Fitting a minibinder to a helical surface of a Crp/Fnr family regulator

A surface built from helices asks a binder to cover exposed hydrophobic side chains without stranding the polar groups beside them. The site on this target, a Crp/Fnr family transcriptional regulator from Pedobacter, posed that problem with a patch of alanine, phenylalanine and leucine bordered by acids and amides.

Target sequence: MNPHSTISTLQLTLQTYGALQPLAWQKINQLKQEQILKIHQSFIRKEGSIAYLANGALKEYDAQYRKSPSIINFISANQCLVTRKYNQSLYLKACMPCTIYFWDFEDLQSLYQEFKELKKIYDSLCANYDAAIAFRLFVLENSSTAQRIELFRQNFKALLPFLKKKDIANYLQLNYTHFLHINNKIP

Starting binder sequence: VSESEIIEFFNAYGIMRAVVRKNGKSSPKSRKAVRDYKAAIEERYPNSDNPIFSALYSNVDRLYRAIRK

Modelled complex:
Amino acid sequence: MNPHSTISTLQLTLQTYGALQPLAWQKINQLKQEQILKIHQSFIRKEGSIAYLANGALKEYDAQYRKSPSIINFISANQCLVTRKYNQSLYLKACMPCTIYFWDFEDLQSLYQEFKELKKIYDSLCANYDAAIAFRLFVLENSSTAQRIELFRQNFKALLPFLKKKDIANYLQLNYTHFLHINNKIP
Amino acid sequence: VSESEIIEFFNAYGIMRAVVRKNGKSSPKSRKAVRDYKAAIEERYPNSDNPIFSALYSNVDRLYRAIRK
């Protein structure tokens, strides 16, 4: 075991979004809940909750209102998942075994009241999620299949070994056979 | 280019695109939103070697030319 692994990666991640007092961190860690997912299992999200992907990969998709799934995002390890009114109906499914930490709305409300700095961290988590959605919109505005694939590979490099190629094509709004043809030509 | 800067620019991109979507490409609000975003990215990353920012600038420049018509 590397001694540096005793320092919480969650704590370090939250500190990139804003100031985090030791007591605030202590309470966040005390209130943390854990869920383990096997591949293909779903994570049930609720409005006002926050989740953190400690290990694994998730796909985020809309299936409620359409004949086939539409993948809009992939979540990597060490990213947070904020759930708000506009995204609460999107499904989350494990692309590989996952460990997820999460906090219920009531616990988060208590934390925000006691530690004012957490509102800034929350706003940053929301901005991070919205940036991920905007990235996909940006990629889809490219006319070239090759450009979409190259941008995807750069942004999701750490996830590539764990994602099904059909899911990547779905995210990029590409015909699967066409995606495979072009993807195989890119080094 | 830092991760927080990448996040900042993609978040701002999403906001700018929402303005264009709501108001249409011909709207003064849309034209201003696109111009302001283009100016911001040019100031910070005028000739970035980062392929994602290169593509982002190219996409925004194309949108800017289209919206000026």

The 69-residue binder began with its first and third helices against the target's Phe135 and Phe138, with Glu141 nearby. Below, residues numbered above 100 belong to the target, and all others to the binder. A script chose the mutations, and each trial was built on and compared with the best design so far. All structures and effects were computed, and none was confirmed by experiment.

The first trial, V1I, enlarged the binder's terminal valine, which had no steady contact with the target. It was predicted to be strongly deleterious. The complex could no longer be placed with confidence, a result the contacts did not explain.

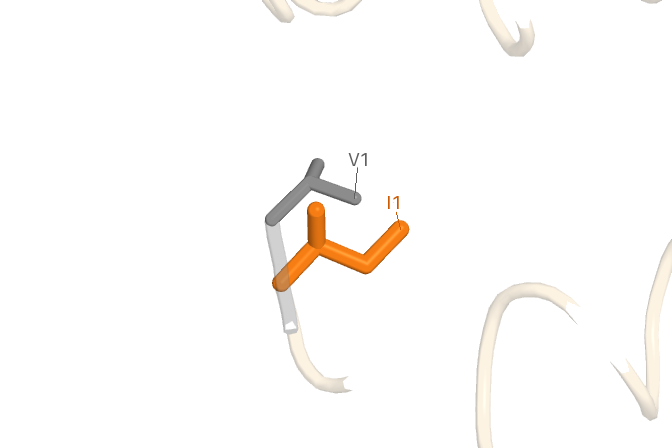
V1I, with no target residue near enough to draw; close-ups show old side chains in gray, new ones in orange and target residues in blue. The close-ups each come from a single predicted structure, whose polar contacts are dashed; some don't hold up in repeat predictions, and the text doesn't count them.

In N11I+Y13M+I52N+N59Y, Asn11 had hydrogen-bonded to the backbone of the target's Ala127, and Tyr13 to Glu141. Tyr13 and Asn59 had touched Phe138, while Ile52 lay against Phe135, Leu151, Gln154 and Asn155. The combination was predicted to be severely damaging, and no reliable arrangement emerged. Removing hydrogen-bonding groups and putting an amide against hydrophobic residues could both have contributed.

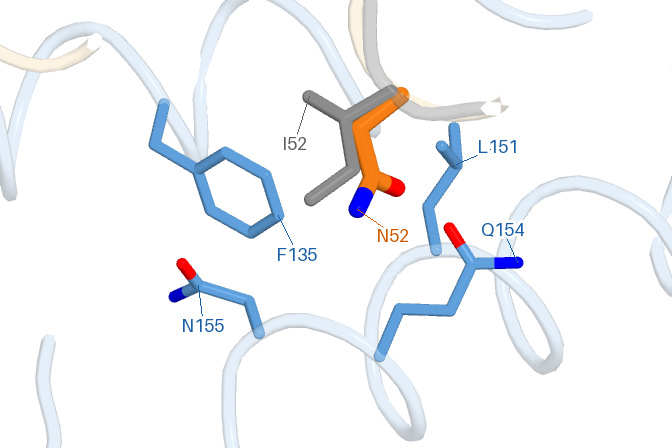
I52N, overlaid on the earlier design's pose, with the target's Phe135, Leu151, Gln154 and Asn155.

P51L replaced a third-helix proline that rested on the target's Gln154. This mutation was predicted to be highly deleterious and left the binder's position uncertain. Proline restricts the backbone, and that restraint may have mattered in this particular sequence.

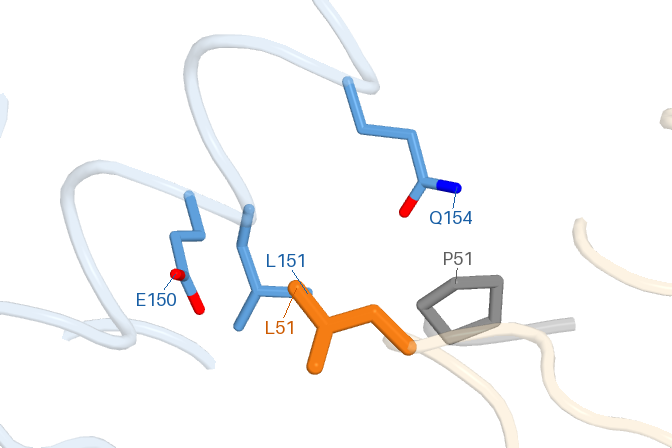
P51L beside the target's Glu150, Leu151 and Gln154.

Next came N11R+R17H+A55Y+N59G. Asn11 had touched Ala127, Arg17 had formed a salt bridge with Glu141, and Ala55 and Asn59 had met Phe138, with Ala55 also reaching Leu151. The set was predicted to be very damaging. No dependable complex remained to inspect, but histidine is a poor substitute for arginine's reach and charge, and tyrosine may have crowded the space that alanine occupied.

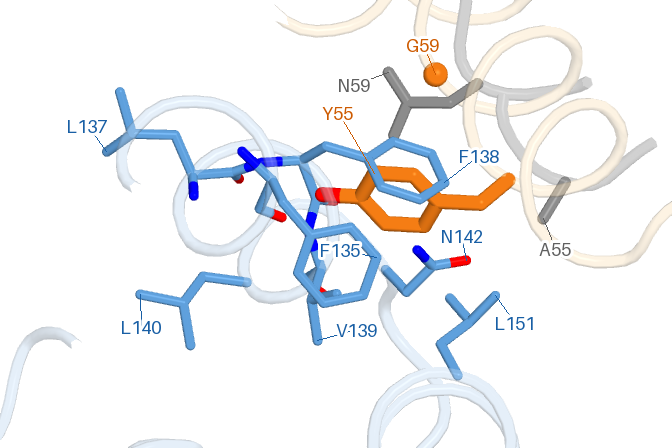
A55Y and N59G, overlaid on the earlier design's pose, near target residues including Phe135, Phe138 and Leu151.

F10V+P51L+N59T+R62K altered Phe10, which lay across the target's Ala131, Phe135 and Phe138, together with Pro51 at Gln154, Asn59 at Phe138 and Arg62, which only grazed Glu141. These changes were predicted to be strongly deleterious, with no trustworthy docking. Valine would cover less of the aromatic patch, although P51L alone had already produced a similar result.

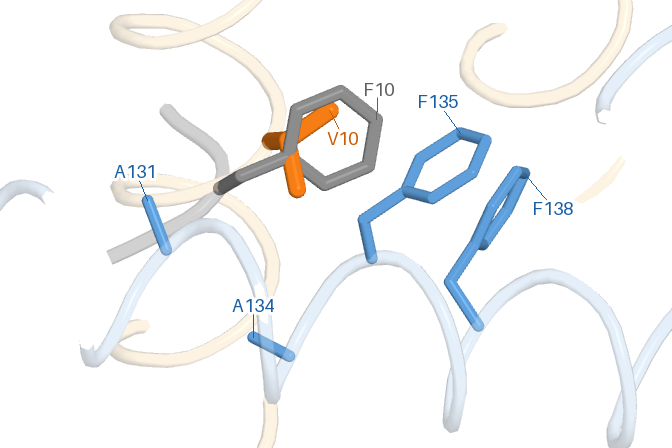
F10V with the target's Ala131, Ala134, Phe135 and Phe138.

N11Y exchanged the asparagine that hydrogen-bonded to the target's Ala127 backbone for an aromatic residue. It was predicted to be strongly beneficial, and the variant became the best design so far. Tyr11 lay over Ala127, Asp130 and Ala131, while the binder's Ile7 lost contact with Ala131. Alanines leave a helix face open to a broad ring, and the added coverage probably outweighed the lost hydrogen bond.

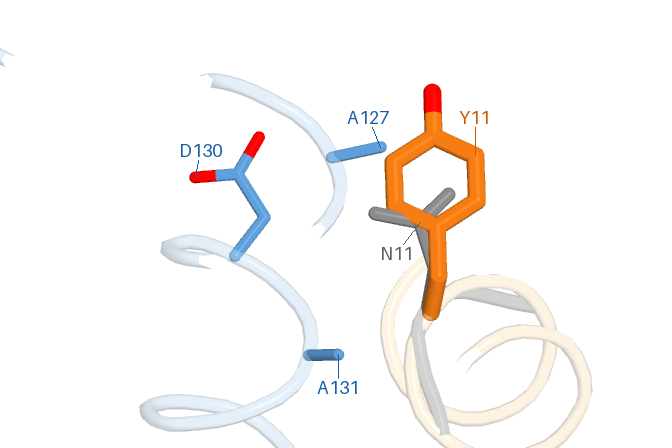
N11Y with the target's Ala127, Asp130 and Ala131.

With Tyr11 in place, N59K lengthened a side chain that touched the target's Phe138 and gave it a positive charge. The mutation was predicted to be markedly damaging. Lys59 reached both Phe138 and Glu141, without a salt bridge, and the binder's Arg17 lost a contact it had acquired with Leu137. These small shifts did not readily explain so large an effect.

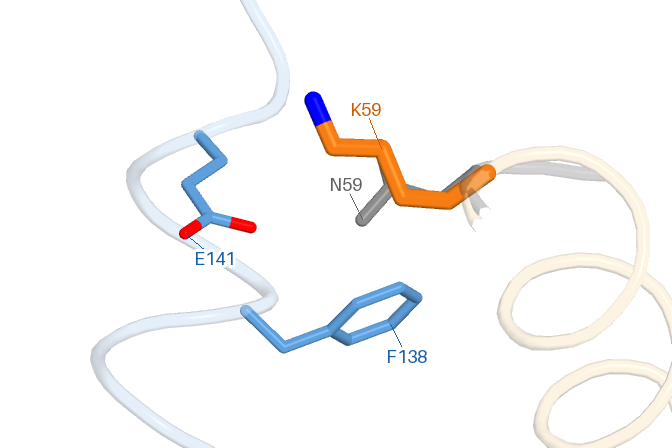
N59K with the target's Phe138 and Glu141.

F10L+R17M+L56V+N59D changed Phe10, Leu56 and Asn59, all neighbors of the target's Phe138, and Arg17, which touched Leu137 and paired with Glu141. Together they were predicted to be severely deleterious, and the binding geometry became unreliable. Smaller hydrophobic residues may have loosened the packing, while the binder lost a positive charge and gained a negative one near Glu141.

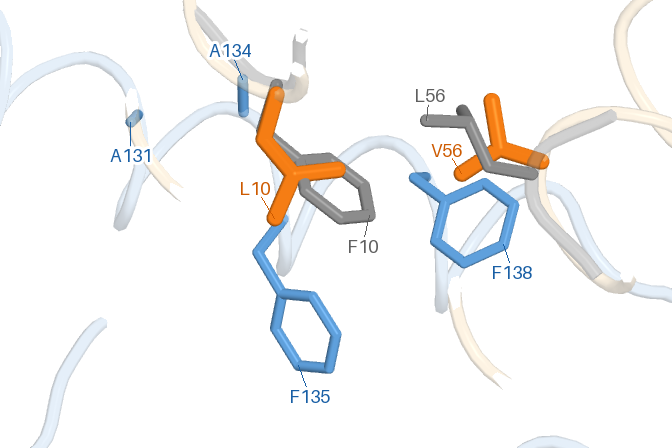
F10L and L56V, overlaid on the earlier design's pose, with the target's Ala131, Ala134, Phe135 and Phe138.

In Y13G+R17H+I52A+N59G, Tyr13 and Arg17 had been the polar partners of the target's Glu141, Tyr13 and Asn59 had touched Phe138, and Ile52 had met Phe135, Gln154 and Asn155. The variant was predicted to be highly damaging and had no well-defined placement. Every replacement was smaller, and glycine tends to destabilize helices, so both surface coverage and folding may have suffered.

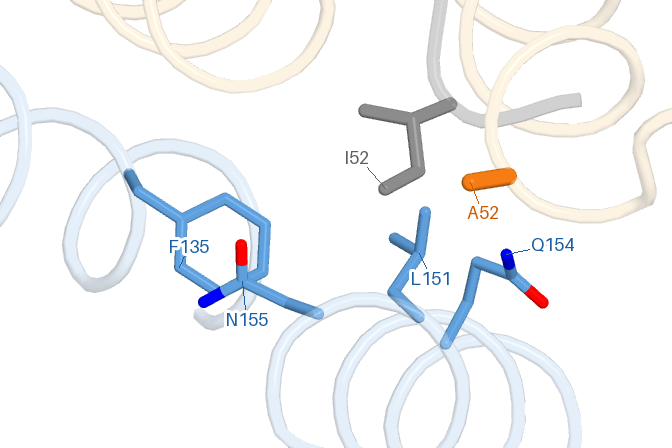
I52A with the target's Phe135, Leu151, Gln154 and Asn155.

E3K reversed the charge of a first-helix residue with no lasting target contact. It was predicted to be neutral and was not kept. Lys3 also stayed clear of the target, which probably left its charge with little influence.

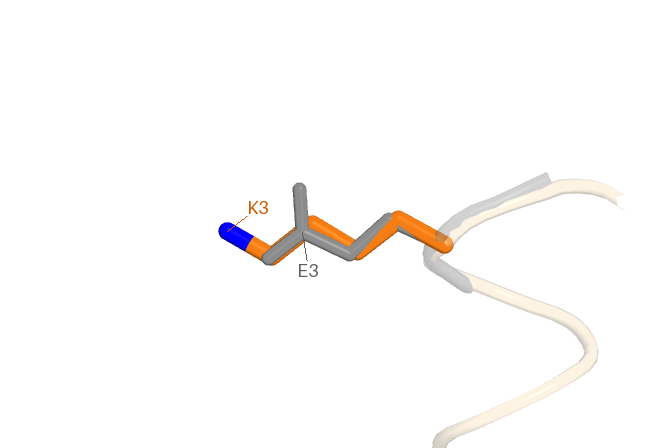
E3K, with no target residue close enough to be drawn.

The next trial was I6L+V34I+P51L+N59K. Ile6 and Val34 had no steady target contacts, whereas Pro51 touched Gln154 and Asn59 touched Phe138. The combination was predicted to be advantageous and became the best design so far. Leu6 and Ile34 remained off the interface, Leu51 brushed Glu150 and Gln154, and Lys59 lay against Phe138 and Glu141. Tyr13 also gained packing against Glu141. Since P51L and N59K had each been predicted to be very damaging alone in earlier designs, their effects apparently depended on the surrounding sequence, and no single mutation could be credited.

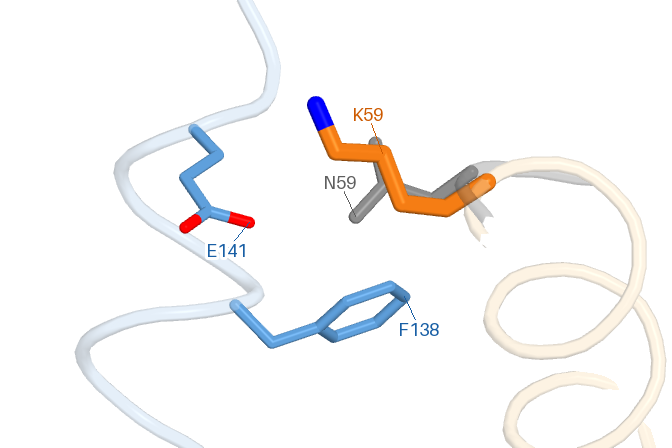
N59K in the combined variant, with the target's Phe138 and Glu141.

M16I placed a branched side chain at a first-helix position that made no steady contact with the target. The change was predicted to be deleterious. Ile16 made none either, although Lys59 gained a salt bridge to Glu141. Isoleucine may have suited the helix less well than methionine, but the contacts themselves offered no explanation.

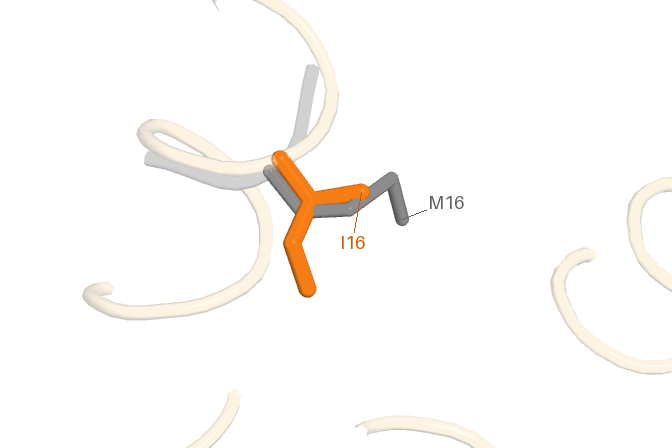
M16I, with no target residue within drawing range.

I41L swapped isomers in the binder's second helix, at a residue without steady target contact. It was predicted to be tolerated, with essentially no change, and was not adopted. Leu41 likewise stayed off the interface and presumably filled much the same space.

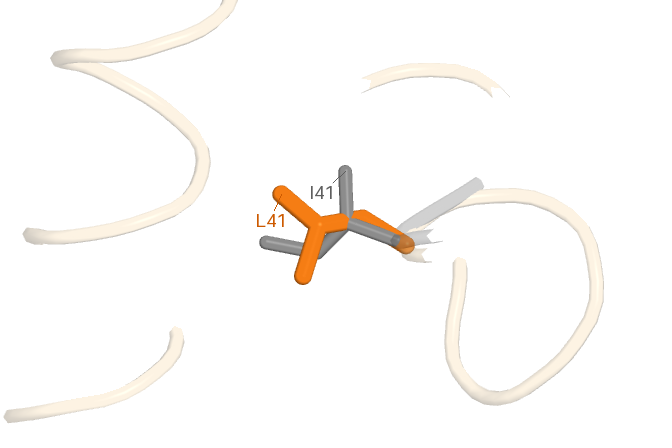
I41L, with no target residue nearby to show.

F10Y+Y11M+R21A+A55Q involved Phe10 on the target's aromatic patch, Tyr11 over Ala127, Asp130 and Ala131, Arg21 at the fringe of Leu137, and Ala55 against Phe138. This set was predicted to be strongly damaging, and the binder could not be positioned reliably. Polar groups at positions 10 and 55 may have been hard to bury, and methionine lacked the flat face of Tyr11.

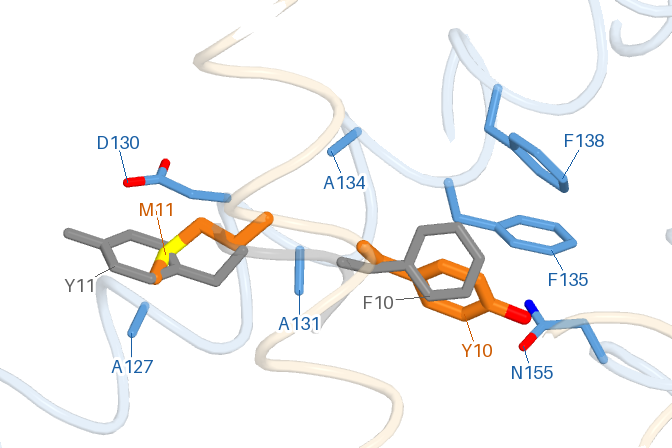
F10Y and Y11M among target residues including Ala127, Asp130, Ala131, Phe135 and Phe138.

F10M+I52R+A55E+L56I replaced the hydrophobic residues facing the target's phenylalanines: Phe10 and Ile52 had touched Phe135, and Phe10, Ala55 and Leu56 had touched Phe138. The result was predicted to be severely deleterious, with no convincing model of the complex. Burying arginine and glutamate against aromatic rings would cost them their hydration, a plausible contribution to the loss.

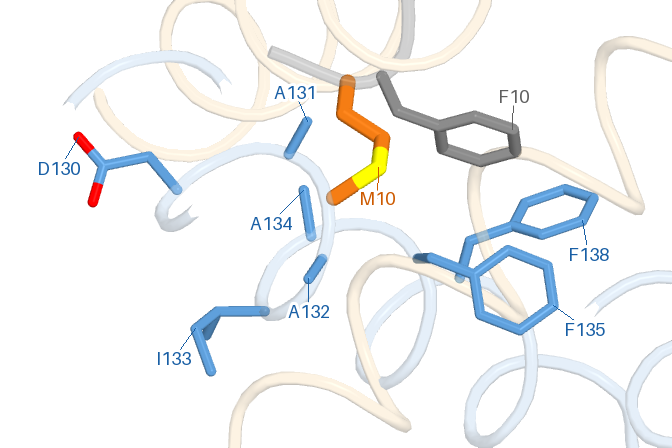
F10M, overlaid on the earlier design's pose, near target residues including Ala131, Phe135 and Phe138.

In F10Y+Y11H+R17Q+K59L, the original rings had covered the target from Ala127 to Phe138, while Arg17 paired with Glu141 and Lys59 lay against it. The mutations were predicted to be highly damaging, and the arrangement again became uncertain. Removing both positive charges near Glu141 may have compounded the changes to the rings.

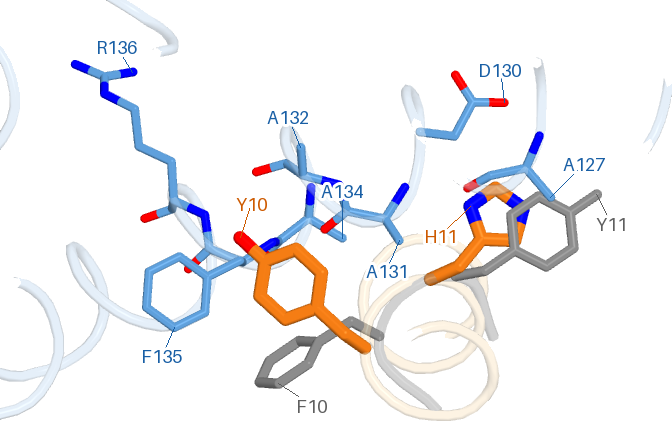
F10Y and Y11H, overlaid on the earlier design's pose, near target residues including Ala127, Asp130, Ala131 and Phe135.

I7T put a smaller, polar residue where isoleucine touched the target's Asn128. It was predicted to be neutral, so Ile7 was retained. Thr7 preserved the contact, suggesting that this polar edge did not require a large hydrophobic partner.

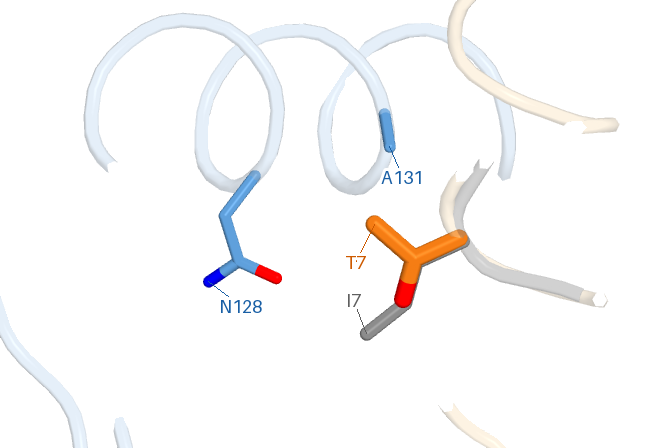
I7T with the target's Asn128 and Ala131.

I7S+Y11I+L56I+K59Q changed Ile7 at the target's Asn128, Tyr11 over Ala127, Asp130 and Ala131, Leu56 at Phe138, and Lys59 at Phe138 and Glu141. The variant was predicted to be strongly deleterious. Ser7 only skimmed Asn128 and Ala131, and Ile11 kept the alanines but missed Asp130. Ile56 and Gln59 still met Phe138, Gln59 hydrogen-bonded to Glu141, and Ala55 regained Leu151. Thinner coverage by the first helix was a possible cause, though no mutation was isolated.

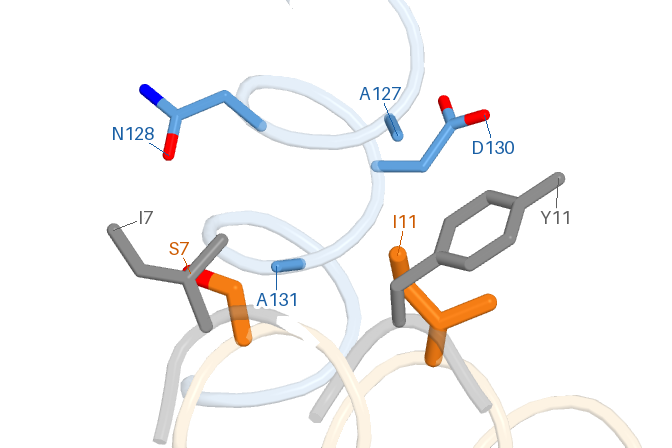
Y11I and I7S with the target's Ala127, Asn128, Asp130 and Ala131.

The best design overall carried I6L+N11Y+V34I+P51L+N59K. It was predicted to be far better than the start, and its interface was modelled with confidence.

Final binder sequence: VSESELIEFFYAYGIMRAVVRKNGKSSPKSRKAIRDYKAAIEERYPNSDNLIFSALYSKVDRLYRAIRK

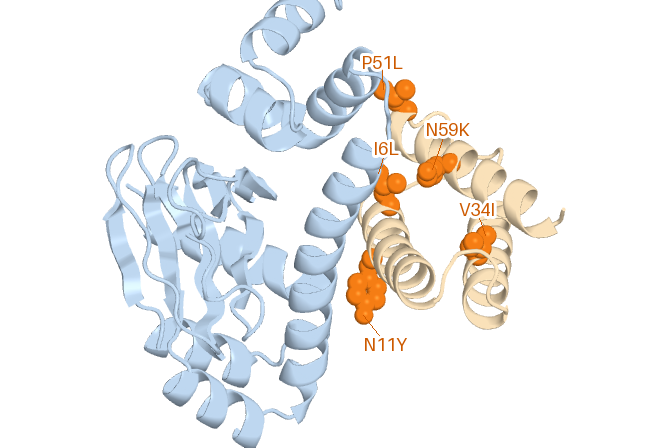
The whole final complex, with the target in pale blue, the binder in pale orange and side chains that differ from the start as orange spheres.

The predictions favored a binder that covered the target's Phe135 and Phe138 with hydrophobic side chains: an aromatic ring at position 10, aliphatic residues at 52 and 56, and a small alanine at 55. Around the target's Glu141 they favored the hydrogen bond from Tyr13 and the salt bridge from Arg17. These preferences rested on combined mutations, so their individual weights remained unknown. The clearest single preference was for tyrosine at position 11, spread over the target's Ala127, Asp130 and Ala131.

Position 7 accepted either isoleucine or threonine, whereas Leu51 and Lys59 were favored only as part of a combination. The predictions argued against shrinking the hydrophobic core, introducing charge or extra bulk into it, and stripping Glu141 of its partners. They also cautioned against assuming that positions off the interface, such as 1 and 16, were free to change.